Q: How does a nanobody get a grip on a mostly helical patch of the GlcG protein, where greasy leucines and phenylalanines lie among glutamines and loop backbone? Covering the greasy groups should help, but any polar group buried with them loses its water and needs a new partner.

The target sequence is: MKGLTLERADRLASHALAEGGRRGFAPLAVAVLDAGGNTIVAKRGDGAGHLRIAIAEGKAWGALGLGLNTRDIVALSHQIPQFVAALAATSGGRVLPSPGGLILREGEEVLGAIGLSGDTGDNDEICAHAALEAEGLTPLPARF

The starting nanobody is: EVQLVESGGGLVQAGGSLRLSCVASGIIVSLRLLAWYRQPPGNERDWVATIFRGVRVEADSVKGRFTVSRDNAKNTLYLQMNSLEPEDTATYYCWDVTSNIWGQGTLVTVSS

Backbone model:
């Protein structure tokens, strides 16, 4: 099955962490998932707290599950907060209304998702975009 | 192209029931995050109910009276509205949240 290889997922993860270091952000964790929502690689940068891997995975997982980047999930949480709260509860906290999760595309094909956690959601998202750009991938377009 | 077409609205007496339908094309209803909203006359759109896979949530204002559901074979989203009140008078819209596409709406008028 053609898809996001371990080697490419590893480069994506490394690019994201490197961007955070370059910008002086707090230590980050990153997770890269395939289109089925399975983790291919997860990395916790030195000094990143112990919850950050789970949060990074949840951002990527929730994005794939809803078909929305996590910034769009934030927008959704403002419109229908009761529903987003219910999804967070039933998913075990893996639907996260915080930026830093992006669905990855090559052309029109969804290859998977990346999630970042450790700094503000905005800063996490900056690192996610940098990783995609470095690998010639594009994020799912914003919906809101 | 995603299209959503609502139907089933009309005039009903308080205490009555209606079932709204939203027929979808260009998407598979069972795979989408779908919602019902309503717009009372002169007011903003208010959330009514959302369905995604096995998760259904109705707004507190309609909980116990309205139920969102779907029929995958007909690619259709439903809103069953029971115990209707005059305050439920509104244009009802279905919304495919993922694509941000709205239907045209169907008017429900509840008379006292």
């Amino acid at each position: 099955m053609k898809g996001l290889t371990l080697e490419r997922a590893d480069r994506l993860a490394s690019h994201a962490l490197a961007e955070g270091g370059r910008r002086g952000f707090a230590p980050l964790a990153v997770a890269v998932l395939d289109a089925g929502g399975n983790t291919i690689v997860a990395k916790r940068g030195d000094g990143a707290g112990h919850l950050r891997i789970a949060i990074a995975e949840g951002k990527a997982w929730g994005a794939l599950g809803l078909g929305l980047n996590t910034r769009d999930i934030v927008a959704l949480s403002h419109q229908i907060p009761q529903f987003v709260a219910a999804l967070a509860a039933t998913s075990g906290g893996r639907v996260l209304p915080s930026p830093g999760g992006l669905i990855l595309r090559e052309g029109e094909e969804v290859l998977g998702a990346i999630g970042l956690s450790g700094d503000t959601g905005d800063n996490d998202e900056i690192c996610a975009h940098a990783a995609l750009e470095a690998e010639g991938l594009t994020p799912l377009p914003a919906r809101f | 192209e995603v299209q959503l077409v609502e139907s089933g609205g009309g005039l009903v007496q308080a205490g009555g029931s209606l079932r709204l339908s939203c027929v979808a094309s260009g998407i598979i209803v069972s795979l989408r995050l779908l919602a019902w909203y309503r717009q009372p006359p002169g007011n903003e759109r208010d959330w009514v109910a959302t369905i995604f896979r096995g998760v259904r949530v109705e707004a507190d204002s309609v909980k116990g009276r309205f139920t969102v559901s779907r029929d995958n074979a007909k690619n259709t989203l439903y809103l069953q509205m029971n115990s209707l009140e005059p305050e439920d008078t509104a244009t009802y819209y279905c919304w495919d949240v993922t694509s941000n596409i709205w239907g045209q709406g169907t008017l429900v008028t509840v008379s006292s």

A: It has to match both shape and chemistry, and the starting design has no reliably predicted placement on the target. All structures and binding effects discussed here are computed, not measured. Residues are numbered sequentially along each chain, without an antibody numbering scheme. Each variant is made from the best design so far, the incumbent, and compared with it.

Q: The first swap is R56K, in the binder's CDR2 loop. Without a settled pose, Arg56 has no known partners. What does lysine do?

A: Predicted affinity is essentially unchanged, and the placement remains uncertain. The swap keeps the positive charge, but there are no contacts to interpret. The starting design stays as the incumbent.

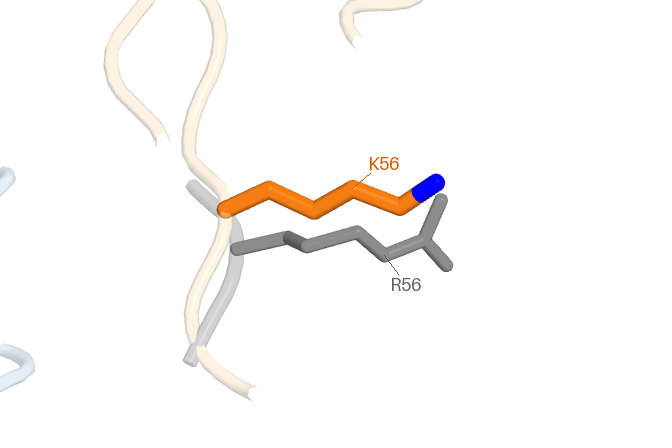
The binder's R56K swap, with no target residue near enough to draw; close-ups show the old side chain in gray, the new one in orange and target residues in blue. Dashes in these pictures mark polar contacts in a single prediction; the text follows the consensus of the predictions, so the two can differ.

Q: What about T98N in CDR3, where the binder's Thr98 likewise has no assignable contacts?

A: Predicted affinity rises, and this variant becomes the incumbent. A credible pose appears, in which Asn98 hydrogen-bonds to the backbone of target Leu66 while its own backbone bonds to target Arg143. Asparagine's amide reaches farther than threonine's hydroxyl, which may let it satisfy an exposed backbone group.

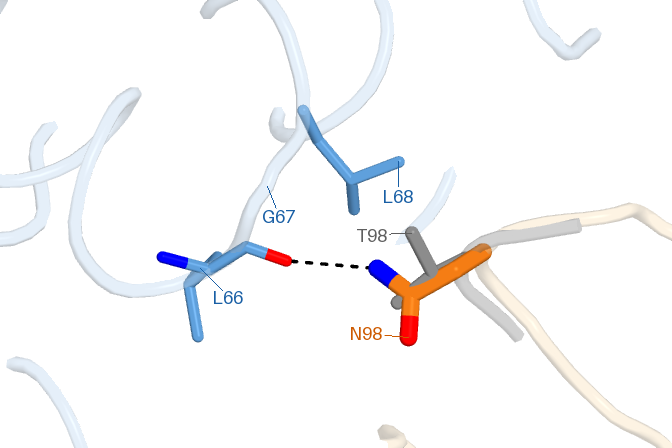
The binder's T98N swap beside target Leu66, Gly67 and Leu68.

Q: Suppose V29I in CDR1 comes with N98W. The binder's Val29 has no consistent contact with the target, while Asn98 makes those bonds to Leu66 and Arg143.

A: The pair is computed to be unfavorable, so neither swap is kept. Ile29 still finds no lasting partner. Trp98 rests against target Leu68 without the hydrogen bonds, and binder Asn100 loses its packing against target Phe144. The lost bonds are a plausible cause, though the effects of the swaps cannot be separated.

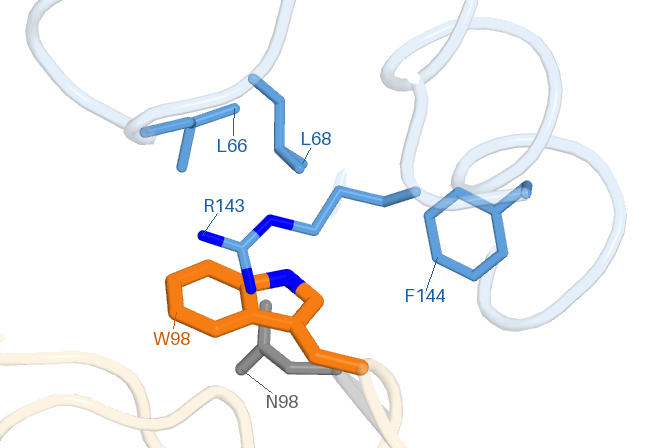
The N98W swap, with the old binder laid onto the new pose, near target Leu66, Leu68, Arg143 and Phe144.

Q: In CDR2, the binder's Thr50 lies against target Phe83. How does T50A fare?

A: Predicted affinity rises sharply, and Ala50 joins Asn98 in the incumbent. Alanine still touches Phe83, while binder Leu33 now reaches target Leu68 and binder Phe52 reaches target Leu87. Trimming a branched, partly polar side chain probably lets the surrounding nonpolar surfaces settle closer together.

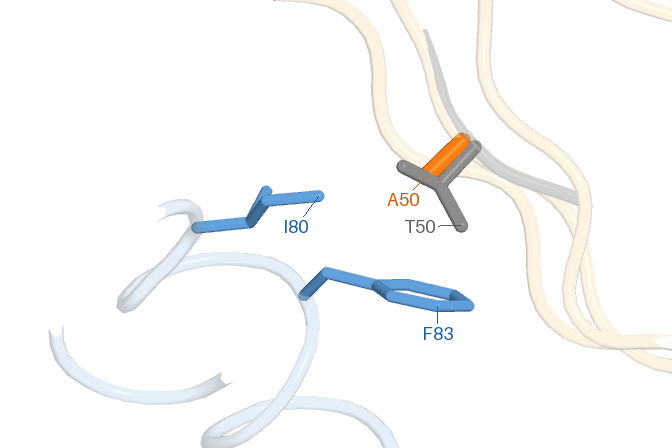
The binder's T50A swap with target Ile80 and Phe83.

Q: Its CDR2 neighbor Ile51 only grazes target Phe83. What happens with I51P?

A: That swap is computed to be strongly unfavorable and is dropped. The variant has no dependable pose. So slight a contact hardly explains the loss; more likely proline, which restricts the backbone and lacks an amide hydrogen, distorts the strand carrying binder Ala50 and Phe52.

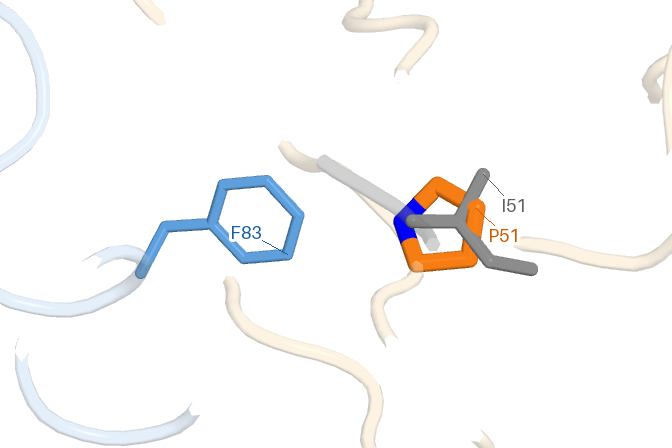
The I51P variant laid onto the earlier design's pose, beside target Phe83.

Q: Val97, in the binder's CDR3, nestles against target Leu76 and Phe144. What is the result of V97Y?

A: Predicted affinity falls steeply, and the binder can no longer be placed with confidence. Tyrosine may be too long for the space valine fills, and its hydroxyl would need a partner if buried. Val97 stays.

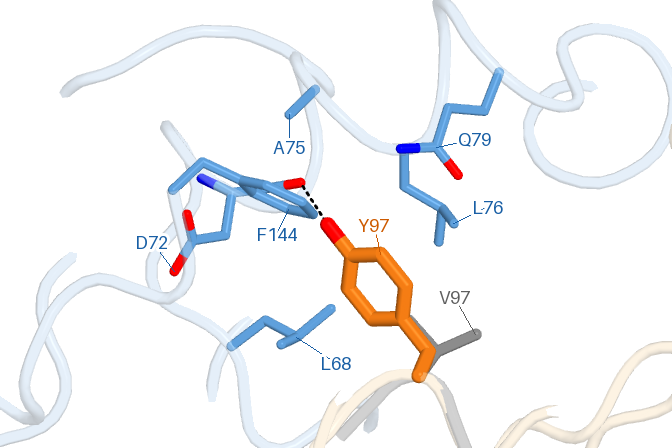
The binder's V97Y swap among target Leu68, Asp72, Ala75, Leu76, Gln79 and Phe144.

Q: And V57F? The binder's Val57, in CDR2, is another residue touching target Phe83.

A: It is computed to be highly unfavorable, so valine is retained. Phe57 meets target Gln82 instead of Phe83. Binder Trp47 loses its own contact with Gln82, and binder Leu33 parts from target Leu66 and Leu68. The larger ring seems to shift the fit well beyond its own position.

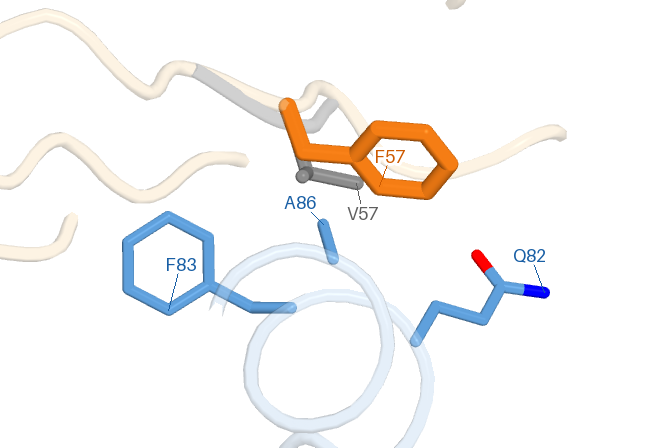
The binder's V57F swap near target Gln82, Phe83 and Ala86.

Q: Back in CDR2, binder Ala50 sits against target Phe83. What does A50L give?

A: A large fall in predicted affinity, which leaves Ala50 in place. Leu50 touches target Ile80 as well as Phe83, and binder Val57 picks up target Gln82. However, the binder's Leu33, Phe52 and Val55 lose the target's Leu66, Leu87 and Thr90, respectively. Leucine probably acts as a wedge, gaining contact locally while holding its neighbors away.

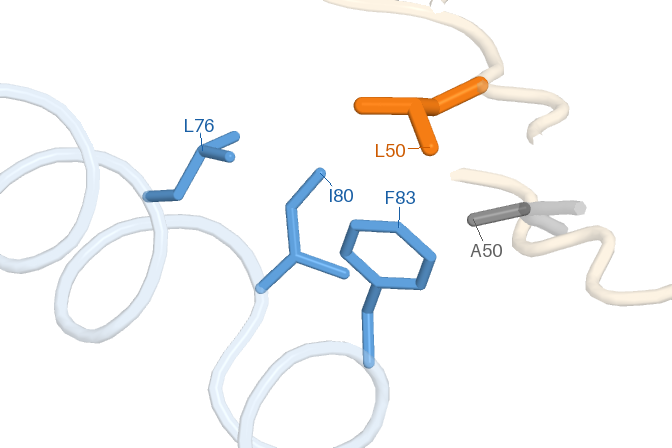
The binder's A50L swap with target Leu76, Ile80 and Phe83.

Q: The binder's Phe52, also in CDR2, contacts target Leu66, Phe83 and Leu87. F52Y adds a hydroxyl. Which way does that go?

A: Predicted affinity falls, and the incumbent stands. Tyr52 keeps those partners and adds a hydrogen bond to the backbone of target Gly65, so the contacts alone do not explain the result. Perhaps stripping water from the hydroxyl costs more than the bond returns.

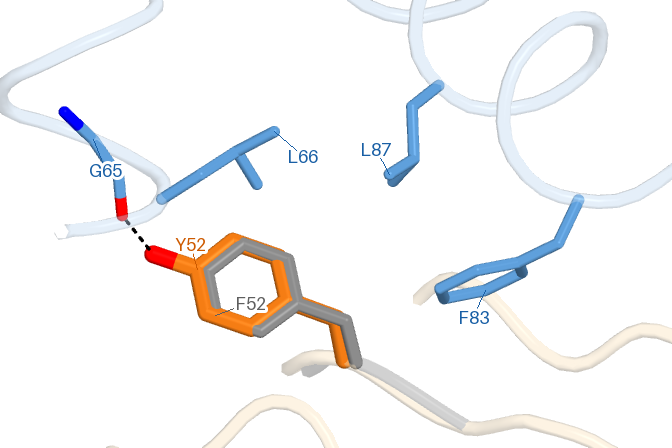
The binder's F52Y swap beside target Gly65, Leu66, Phe83 and Leu87.

Q: Take A35R in CDR1 together with V55F in CDR2. Binder Ala35 just brushes target Ile80, whereas Val55 lies among target Phe83, Ala86, Leu87 and Thr90.

A: Together they are computed to be very unfavorable, with no trustworthy pose, and both are discarded. Arginine could bring a bulky charge into a nonpolar region, and phenylalanine could overfill valine's place on the target helix. Either or both may be responsible.

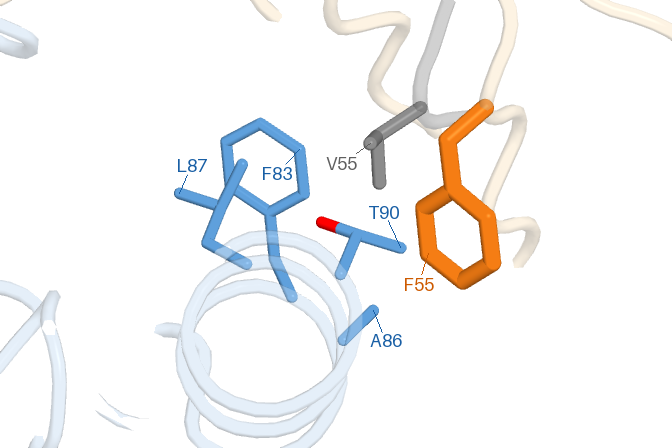
The V55F swap, with the variant laid onto the earlier design's pose, near target Phe83, Ala86, Leu87 and Thr90.

Q: What if binder Val55, with those same helix contacts, is changed alone by V55A?

A: Predicted affinity falls a long way, so Val55 remains. Alanine only skims target Phe83 and Leu87. Farther off, binder Leu33 loses target Leu66 and Leu68, and binder Asn100 no longer lies against target Phe144. Valine's branches apparently fill a hollow on the helix and help steady the whole pose.

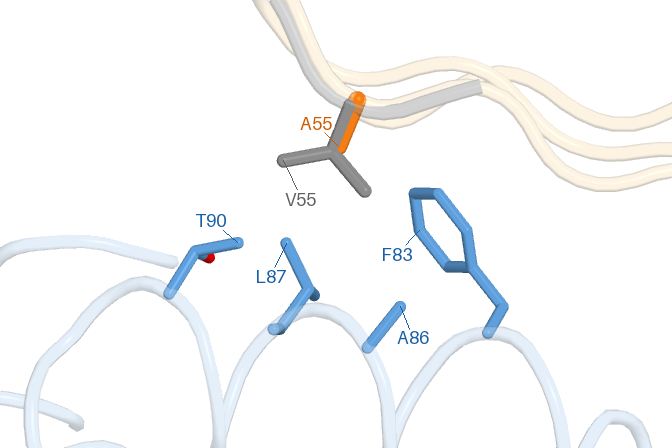
The binder's V55A swap with target Phe83, Ala86, Leu87 and Thr90.

Q: Another variant combines A50G and V55D. In the incumbent, both residues touch target Phe83, and Val55 also meets target Ala86, Leu87 and Thr90. How does it compare?

A: The combination is computed to be strongly unfavorable and is not carried forward. Gly50 scarcely reaches Phe83, and binder Phe52 loses that ring. Asp55 still touches Leu87 and Thr90 and hydrogen-bonds to the latter, but gives up Phe83 and Ala86. Uncovering the target's phenylalanine and placing a charge beside its leucine could both be costly; glycine's share is unknown.

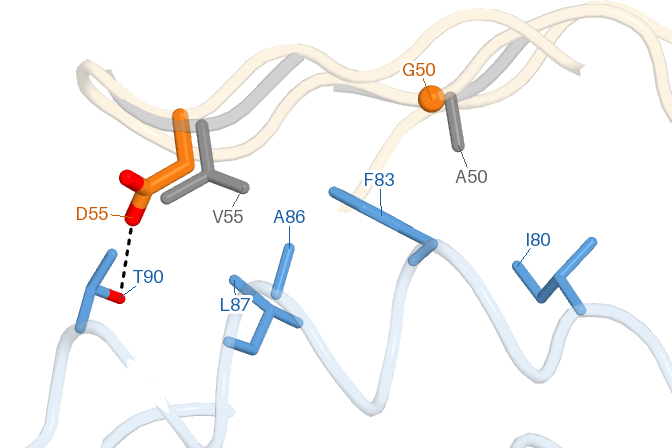
The binder's V55D and A50G swaps among target Ile80, Phe83, Ala86, Leu87 and Thr90.

Q: How about A50I with W95T? Binder Ala50 touches target Phe83, and Trp95 in CDR3 spans target Leu76, Gln79 and Phe144.

A: Here predicted affinity falls, and the incumbent is unchanged. Ile50 contacts target Ile80 and Phe83, but Thr95 has no stable partner. Binder Leu33 loses target Leu66 and Leu68, and binder Val97 loses target Leu76. There are gains too: binder Val57 meets target Gln82, Val97's backbone bonds to target Arg143, and binder Asn98 bonds to the backbone of target Gly67. These seem not to offset crowding at position 50, removal of the tryptophan ring, or both.

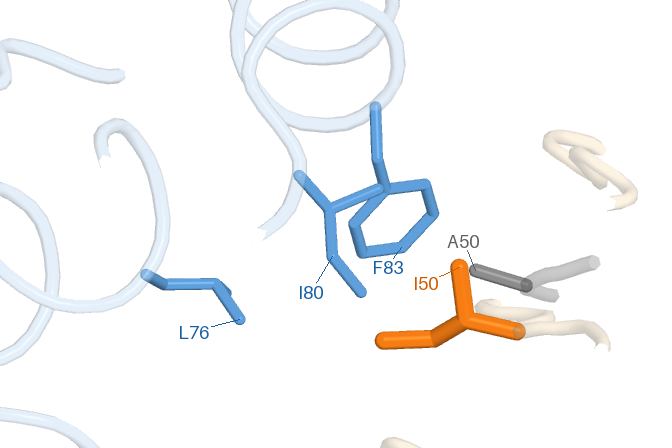
The binder's A50I swap near target Leu76, Ile80 and Phe83.

Q: And W95Y alone, putting a different aromatic where the binder's tryptophan meets target Leu76, Gln79 and Phe144?

A: The fall in predicted affinity is large, and Trp95 is kept. Tyr95 makes only glancing contact with Phe144. Binder Val57 gains target Gln82 as binder Trp47 loses it, binder Leu33 leaves target Leu68, and binder Asn100 loses its bond to the backbone of target Arg143. Tryptophan's broad double ring probably bridges a surface that smaller residues cannot. The contacts do not settle why the variant with threonine here suffers less.

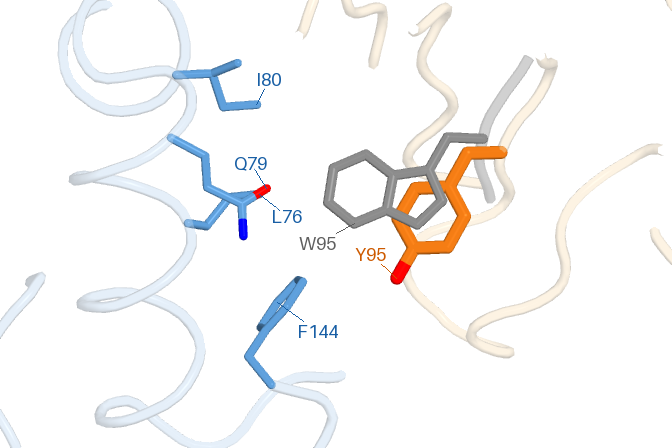
The binder's W95Y swap with target Leu76, Gln79, Ile80 and Phe144.

Q: In CDR1, L31K comes with L33I. Binder Leu31 has no persistent target contact, while Leu33 touches target Leu66, Leu68 and Phe83. What is the outcome?

A: This pair is computed to be favorable, and the variant becomes the incumbent. Lys31 has no regular partner either, Ile33 keeps the same ones as leucine, and binder Asn98 gains a hydrogen bond to the backbone of target Gly67. Isoleucine's different branching may refine the fit, and lysine may suit a position facing water, but neither swap can be credited alone.

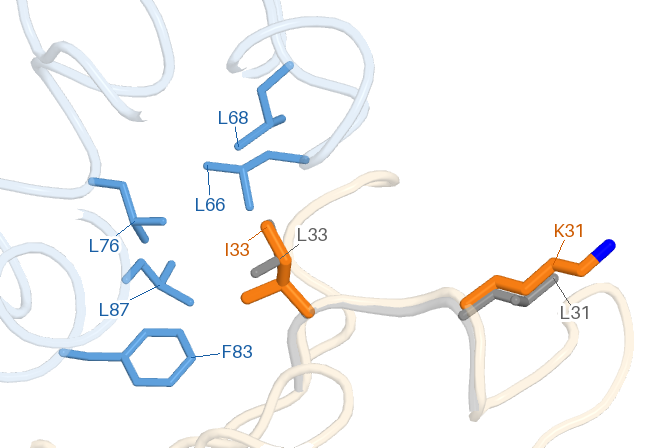
The binder's L33I and L31K swaps, shown with target Leu66, Leu68, Leu76, Phe83 and Leu87.

Q: Which design comes out best overall?

A: The one carrying L31K, L33I, T50A and T98N. Its predicted affinity is far above that of the start, and its interface is modelled with confidence.

Its sequence is: EVQLVESGGGLVQAGGSLRLSCVASGIIVSKRILAWYRQPPGNERDWVAAIFRGVRVEADSVKGRFTVSRDNAKNTLYLQMNSLEPEDTATYYCWDVNSNIWGQGTLVTVSS

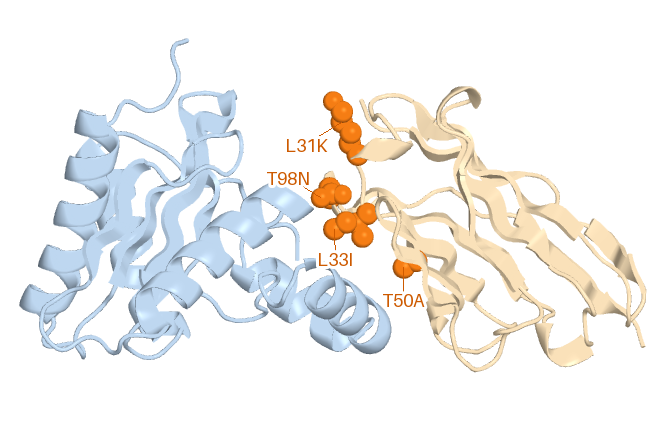
The whole final complex, with the target in pale blue, the binder in pale orange and the side chains that differ from the start as orange spheres.

Q: So what does this target want from a binder?

A: The predictions favor a closely fitted nonpolar cover for target Phe83, formed by binder Ile33, Ala50, Phe52, Val55 and Val57 and extending to target Leu66, Leu68, Leu87 and Thr90. That means a branched aliphatic residue at binder position 33, a small one at 50, an aromatic without a hydroxyl at 52, and valine-sized side chains at 55 and 57.

In CDR3, they favor broad Trp95 and compact Val97 against target Leu76 and Phe144. Polar contacts there go largely to the target's backbone, with binder Asn98 bonding to Leu66 and Gly67, and binder Asn100 to Arg143. In the framework, Tyr37 hydrogen-bonds to target Gln79 and Trp47 lies against target Ile80 and Gln82, although no swap tests these residues or Asn100.

On the binder, the predictions argue against extra bulk at 50, 57 or 97, proline at 51, and smaller side chains at 55 or 95. Bulk or charge at 55, arginine at 35 and tryptophan at 98 are suspect too, though they appear only in paired swaps. Above all, they favor keeping the packing around target Phe83 and Phe144 intact over adding a contact at its expense.